# Changes to a minibinder against 3-oxoadipate CoA-transferase subunit A

The target is 3-oxoadipate CoA-transferase subunit A from Acinetobacter baylyi.

Target sequence: MIDKSAATLTEALSQIHDGATILIGGFGTAGQPAELIDGLIELGRKNLTIVSNNAGNGDYGLAKLLKTGAVKKIICSFPRQADSYVFDELYRAGKIELEIVPQGNLACRIQAAGMGLGPIYTPTGFGTLLAEGKPTLNFDGKDYVLENPIKADFALIKAYKGDRWGNLVYRKSARNFGPIMAMAANVTIAQVSEVVALGELDPENVVTPGIFVQHVVPVQSTPASAAP

Starting binder: MKRSKSQKGLSFDELLKAQAEAFLADLKNKMILKIAIANGMSEEEAEEDFDEMEKEYKALKKELENR

Computed backbone of the complex, before any changes:
């Protein structure tokens, strides 16, 4: 009997090895899989490559992961924000490598990997530092830059509900990069607020079919305002 | 190597400028707005957030060009 919800959080993360490339969902704090990130920290891995929208804020979530020194390289669209002091310190110290990718290109590169595509041409970044060293193409009067797909070993995402087959539904803006990241990794681990019985999910609302998901981990979280 | 390493070794100010250029390039292409809406943001929320971010990144880029 297929049960992708059978593993504990730690068991679900146990395959993650040193040097892994990991997609981590989230747009700001919305849809960030905080409990999976904490579990990844507990594993004590090193030399990780992280793919995410940003590089963390404050000293929680992604920033907390970066602070451990586990991350060799981050690929993201917004490494620096008002309170990104953890990333800033690591970058100034030469302790983390950065690749900046426009958010549209980040999404397209992840989608390309999930679709099994090779390199794709996008118009974003032509004529800027972002395009230096990349092939270009003029097509139909418009200039494009060649971008490689981003395929990863693992994806850590947050969804709203799932079932034992790995089907996922999301809530609005918390969806963000989750669906495309789920498709682009060899092993996708989703934390959810609830695991429901088969047949309880409305098929019209299943955004991520279970074939893309290897682990569904139910978590309960306390509102941030209740923290000590 | 001479390939695909354009961002290596950016100074802190160059990193800030590169981030601003990436965001502004995204806005020019309108891809970022489409992705935000597809991910559940209302059109009004997305436009409001990105207008403010655009102002901030244009100001930052101009400041860094004057250093």
């Amino acid at each position: 009997m297929i049960d992708k919800s059978a593993a504990t959080l730690t068991e679900a993360l146990s395959q993650i090895h040193d040097g892994a490339t990991i997609l981590i969902g989230g747009f700001g704090t919305a849809g960030q899989p905080a409990e999976l990130i904490d579990g990844l920290i507990e594993l004590g891995r090193k030399n990780l490559t992280i793919v995410s929208n940003n590089a963390g804020n404050g000293d929680y979530g992604l920033a907390k992961l970066l602070k451990t020194g586990a991350v060799k390289k981050i690929i993201c669209s917004f490494p620096r924000q008002a309170d990104s002091y953890v990333f800033d310190e690591l970058y100034r110290a030469g302790k983390i490598e950065l690749e900046i990718v426009p958010q549209g290109n980040l999404a397209c590169r992840i989608q390309a990997a999930g679709m099994g595509l090779g390199p794709i041409y996008t118009p974003t970044g032509f004529g800027t530092l972002l395009a230096e060293g990349k092939p270009t193409l003029n097509f139909d009067g418009k200039d494009y830059v060649l971008e490689n797909p981003i395929k990863a070993d693992f994806a850590l995402i947050k969804a709203y509900k799932g079932d034992r087959w790995g089907n996922l539904v999301y809530r609005k803006s918390a969806r963000n990069f989750g669906p495309i990241m789920a498709m682009a990794a060899n092993v996708t681990i989703a934390q959810v607020s609830e695991v429901v019985a088969l047949g309880e999910l409305d098929p019209e609302n299943v955004v991520t079919p279970g074939i893309f998901v290897q682990h569904v981990v139910p978590v309960q979280s306390t509102p941030a305002s209740a923290a000590p | 190597m001479k390939r695909s390493k354009s961002q290596k070794g950016l100074s802190f100010d160059e990193l800030l400028k590169a981030q601003a250029e990436a965001f502004l390039a995204d806005l020019k292409n309108k891809m970022i707005l489409k992705i935000a809406i597809a991910n559940g943001m209302s059109e009004e929320e997305a436009e409001e957030d990105f207008d403010e971010m655009e102002k901030e990144y244009k100001a930052l880029k101009k400041e860094l060009e004057n250093r």

All structures and binding effects here are computed predictions, not experimental measurements.

## Round 1: S11K/F12D/L16E

S11K/F12D/L16E is inferior to the starting design by the score. The variant cannot be placed on the target with confidence. Originally, binder F12 rests against target R80, D88, Y91 and R92, and binder L16 against target R80, so the acids may remove useful nonpolar packing.

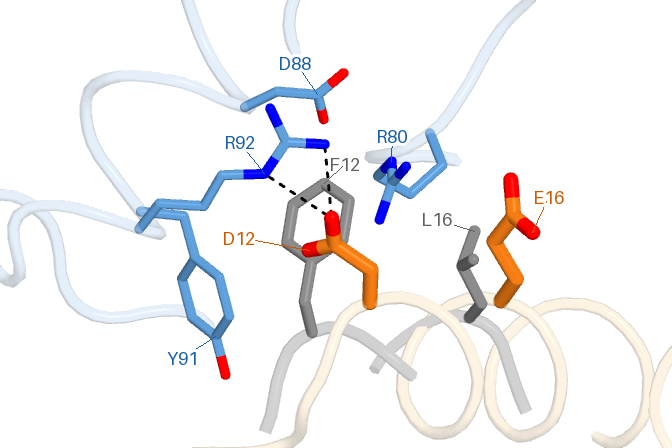
F12D/L16E near target R80, D88, Y91 and R92, with old side chains gray, new ones orange and target residues blue. The close-ups each come from a single predicted structure, whose polar contacts are dashed; some don't hold up in repeat predictions, and the text doesn't count them.

## Round 2: S6K/L15I

S6K/L15I leaves predicted affinity about level, and the starting design stays. Binder K6 forms a salt bridge with target E132, while binder I15 keeps target R80, Y91 and L98 but loses F87. These effects may be small or may cancel.

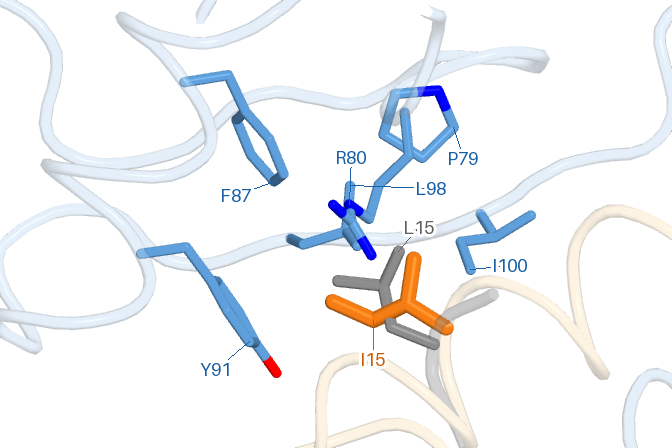
L15I beside target R80, F87, Y91 and L98.

## Round 3: L10I/I32V

L10I/I32V scores much like the starting design and is not kept. Binder residue 10 retains its backbone hydrogen bond to target Y91 and moves its packing from target L129 to Y91. The shorter binder V32 only grazes target Q103.

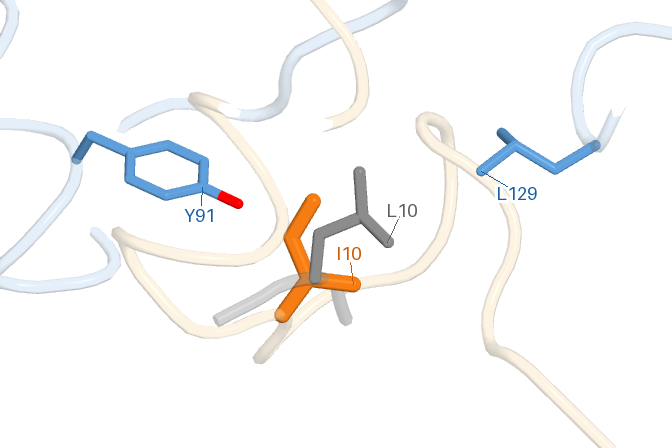
L10I with target Y91 and L129.

## Round 4: A25N/I37P

With A25N/I37P, predicted affinity rises slightly, giving a new running best. Binder N25 lies against target T124 and hydrogen-bonds to the G125 backbone, which alanine's side chain cannot do. Binder P37 hardly reaches target R175. The new bond may help, but neither change is isolated.

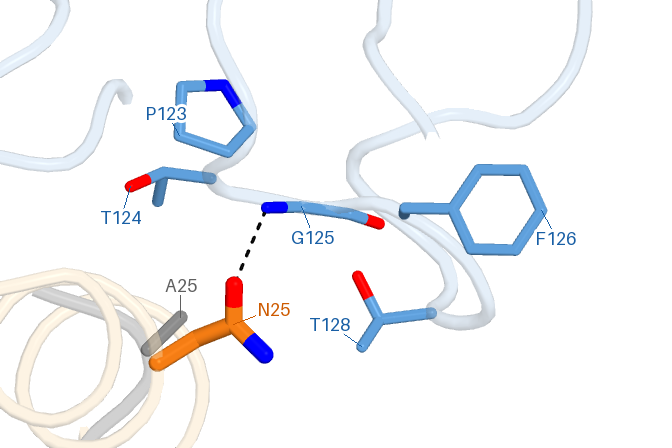
A25N beside target P123, T124 and G125.

## Round 5: N29F/G40Q

N29F/G40Q is far inferior to the running best by the score. No reliable bound arrangement emerges. Previously, binder N29 contacts target P123, and binder G40 shares a backbone hydrogen bond with target S173. The binder loop may need glycine's flexibility, or phenylalanine may be too bulky.

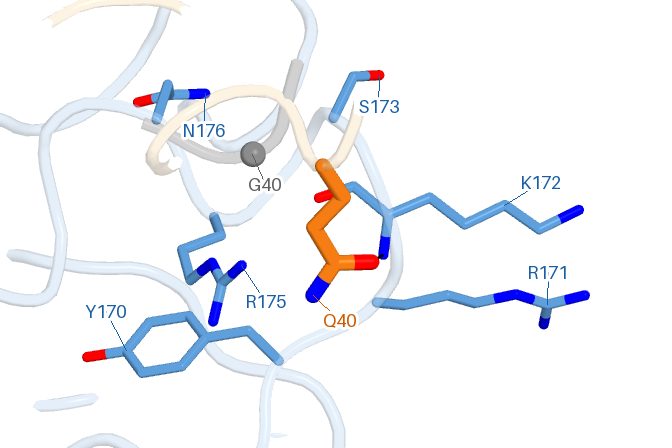
G40Q near target K172, S173, R175 and N176.

## Round 6: L15A/N25S/I32F

Predicted affinity rises with L15A/N25S/I32F, and all three changes carry forward. Binder A15 keeps target Y91 but gives up R80, F87 and L98. Binder S25 preserves the bond to target G125, and binder F32 has no stable partner in this model. The contacts do not explain the gain.

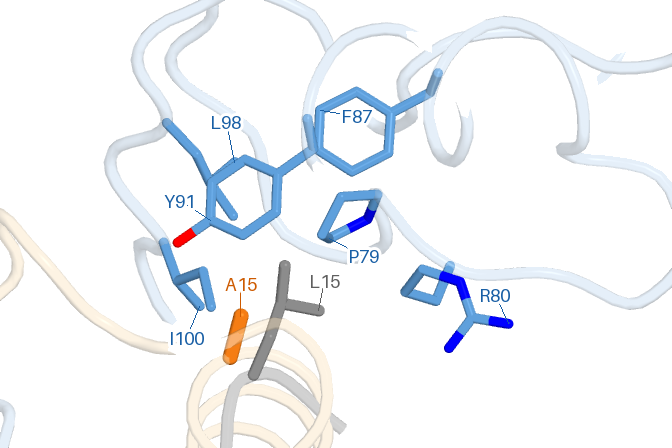
L15A among target R80, F87, Y91 and L98.

## Round 7: R3S/Q7M/N29E

R3S/Q7M/N29E roughly ties the running best and is dropped. Binder M7 loses glutamine's hydrogen bond to the target I100 backbone, perhaps offsetting a new salt bridge between binder E29 and target K142. Binder S3 makes no lasting contact.

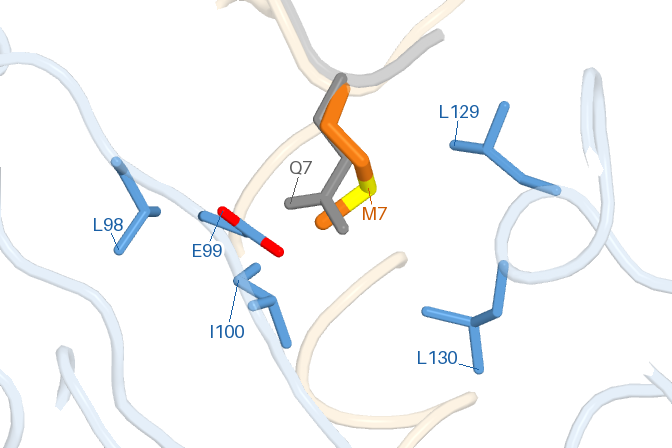
Q7M beside target E99 and I100.

## Round 8: A36M/M53Q/E56Q

A36M/M53Q/E56Q is slightly superior by the score and becomes the running best. Binder M36 reaches target N176 and F177. Binder Q53 leaves target F78 for F27 and a hydrogen bond to Q103, while binder Q56 meets target F78 and Q81. The binder also repositions, further obscuring each change's share.

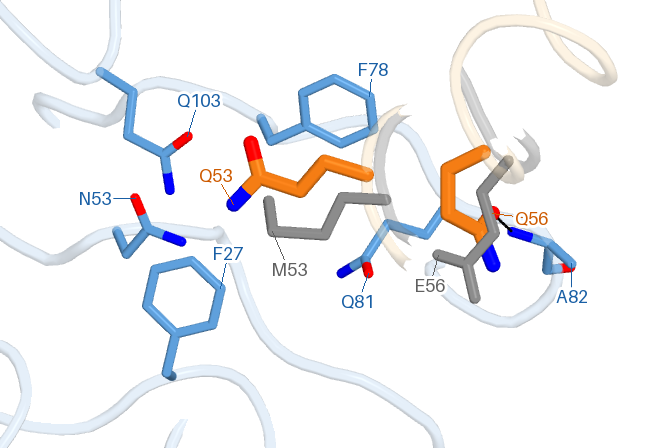
M53Q/E56Q near target F27, F78, Q81 and Q103, with the old binder overlaid on the new pose.

## Round 9: M31T/P37L

M31T/P37L produces a large rise in predicted affinity and is retained. Binder T31 stays against target G104, trading methionine's packing with target C108 and T122 for a hydrogen bond to T124. Binder L37 has no persistent target contact, but removing proline may stabilize the binder's second helix. Either change could account for the gain.

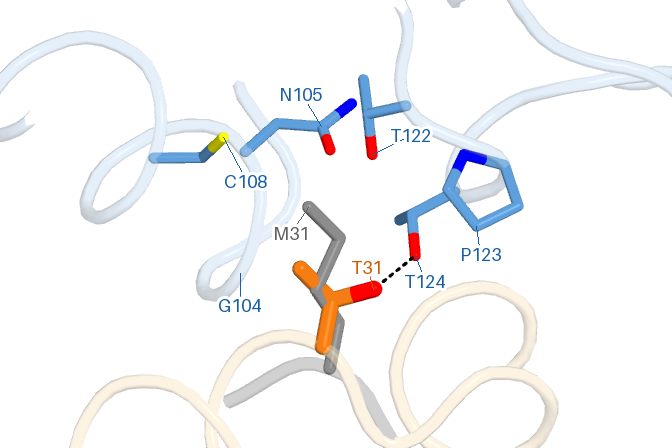
M31T with target G104, C108, T122 and T124.

## Round 10: Q19R/I35L

Predicted affinity falls sharply with Q19R/I35L. Binder R19 still contacts target F78, P79 and R80 and bonds to the R80 backbone, and binder L35 still meets target A107 and C108. Binder F23 loses target F78, but the contacts leave the size of the fall unexplained.

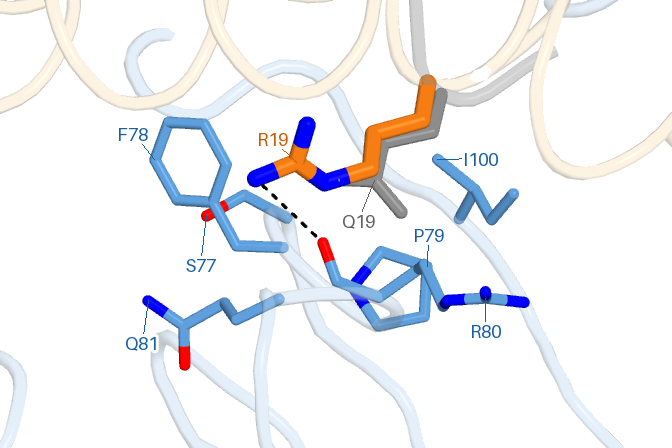
Q19R against target F78, P79 and R80.

## Round 11: T31Q/M36A/Q56E

T31Q/M36A/Q56E makes little difference to the score, so the running best stands. Binder Q31 maintains the hydrogen bond to target T124, suggesting that an amide can replace the hydroxyl. Binder A36 sheds only marginal contacts, and E56 bonds to the backbone of target A82.

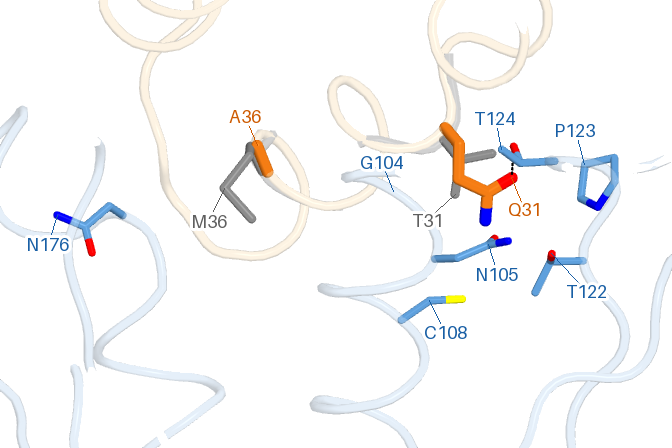
T31Q/M36A near target G104, T124 and N176.

## Round 12: S11I/A15N

By the score, S11I/A15N is inferior to the running best. Binder residue 11 skims target Y91 in both forms. Binder N15 hydrogen-bonds to target R80, but both it and binder F12 lose target Y91. The polar bond may be poor compensation for packing against that ring.

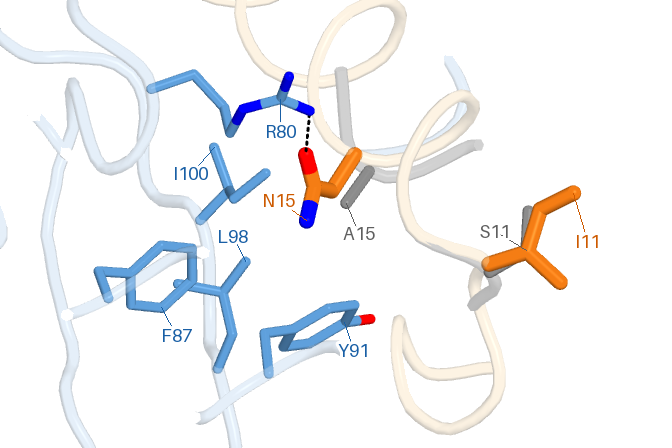
S11I/A15N beside target R80, Y91 and L98.

## Round 13: A22I/I35Y

With A22I/I35Y, predicted affinity falls. Binder I22 adds target I100 and L130 to its P102 contact. Binder Y35 exchanges target C108 for I180 and a bond to the N176 backbone, while binder N39 loses its bond to target Q111. The extra bulk may disturb neighboring interactions.

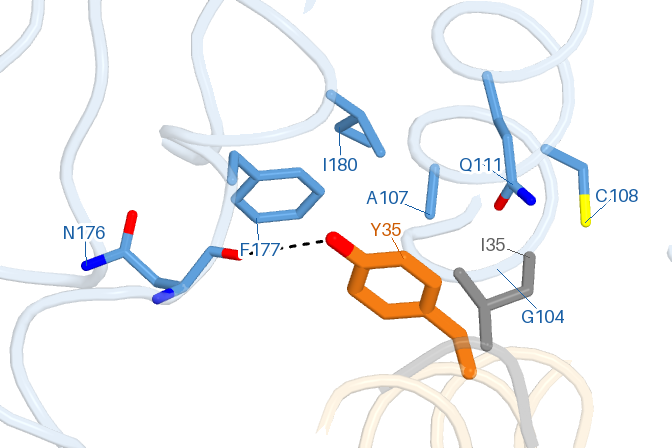
I35Y among target A107, C108, N176 and I180.

## Round 14: F23Q/D49I

F23Q/D49I is superior by the score and becomes the running best. Binder residue 23 still meets target F78, and binder residue 49 still meets target F27. Isoleucine plausibly suits that aromatic ring better than aspartate, whose charge is costly to shield from water, although F23Q may also contribute.

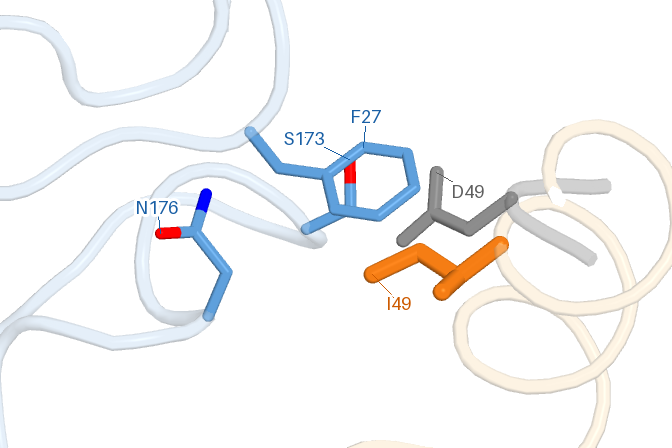
D49I with target F27, S173 and N176.

## Round 15: T31H/M36A

T31H/M36A proves inferior by the score. Binder H31 hydrogen-bonds to target N105 as well as T124, while binder A36 loses target N176. M36A is part of the neutral round 11, which suggests that histidine fits poorly, though binder M36 is more engaged now than it is there.

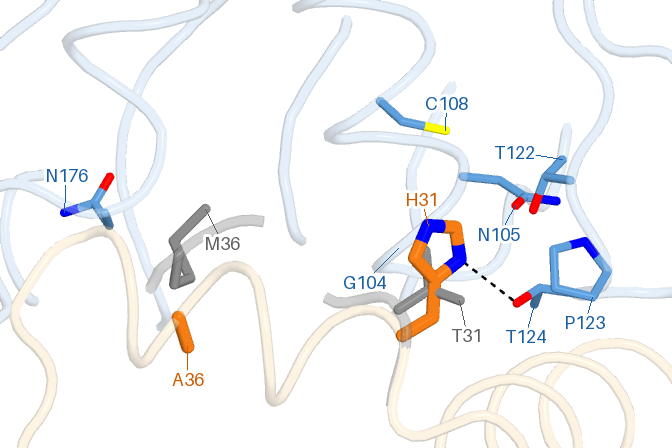
T31H/M36A near target G104, N105, T124 and N176.

## Round 16: A15L/S25A/F32I

A15L/S25A/F32I brings a steep fall in predicted affinity. Binder I32 lacks phenylalanine's reach to target F27 and A107, binder A25 loses the bond to target G125, and binder L15 meets target I100 instead of Y91. The binder shifts, detaching its Q7 from target E99 and I100. Lost aromatic packing and crowding by leucine are both possible causes.

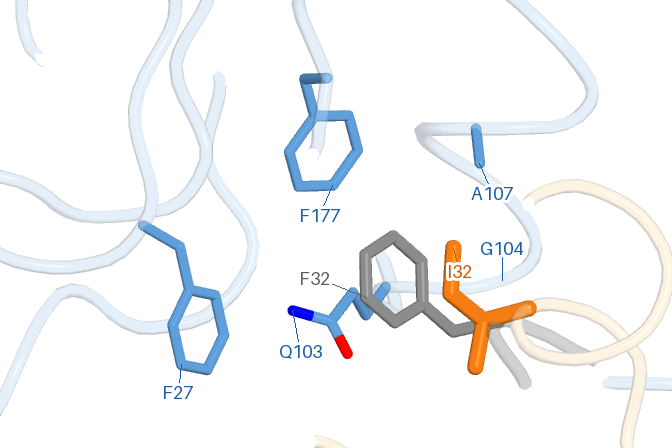
F32I among target F27, Q103, G104, A107 and F177.

## Round 17: R3H/L60E

R3H/L60E is far inferior by the score. Binder residue 3 has no regular target partner in either form, and binder E60 only brushes target F78 and R80. These contacts do not explain the loss, though elsewhere binder N39 loses its backbone bond to target R175.

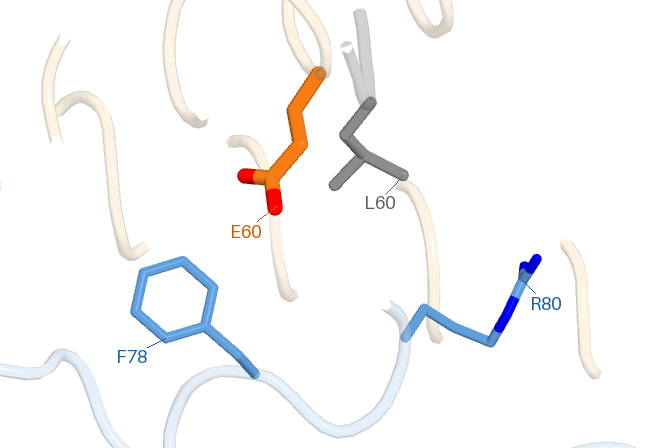
L60E near target F78 and R80.

## Round 18: S25A/T31D

Predicted affinity is essentially unchanged by S25A/T31D, which is not adopted. Binder D31 hydrogen-bonds to target T122 and T124, while binder A25 gives up the bond to target G125. That bond therefore seems dispensable or replaceable.

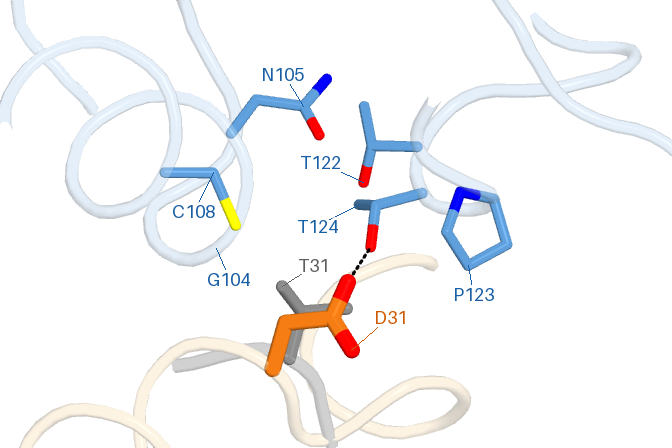
T31D beside target G104, T122 and T124.

## The final design and what the predictions favor

The overall best is the round 14 design, far superior to the start by the score. It carries L15A/F23Q/A25S/M31T/I32F/A36M/I37L/D49I/M53Q/E56Q.

Final binder: MKRSKSQKGLSFDEALKAQAEAQLSDLKNKTFLKIMLANGMSEEEAEEIFDEQEKQYKALKKELENR

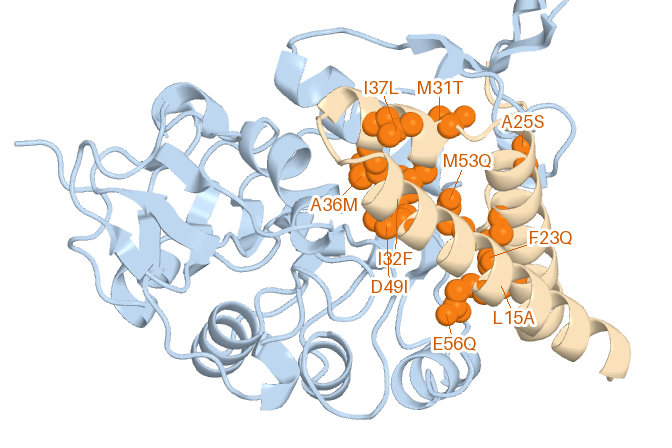
The final complex, with the target pale blue, the binder pale orange and side chains that differ from the start as orange spheres.

The predictions favor a binder that covers the target's aromatic residues and hydrogen-bonds to its backbone. Because changes come in groups, preferences at single positions are inferences.

In and before the first helix, the favored binder sets F12 and a small nonpolar A15 against target Y91, and A22 against target P102. Polar binder residues Q7, Q19 and D26 bond to the target backbone at I100, R80 and G104, respectively.

In the second helix, binder position 31 favors a hydrogen-bond partner for target T124: threonine, with glutamine and aspartate apparently tolerated. Aromatic binder F32 spans target F27, A107 and F177, and aliphatic binder I35 fits target A107 and C108. Binder N39 and G40 bond through their backbones to target R175. In the third helix, nonpolar binder I49 covers target F27, and polar binder Q53 bonds to target Q103.

The predictions disfavor binders carrying acids at 12, 16 or 60, asparagine at 15, arginine at 19, histidine at 31, leucine or tyrosine at 35, or glutamine at 40. Additional contacts alone do not reliably raise predicted affinity.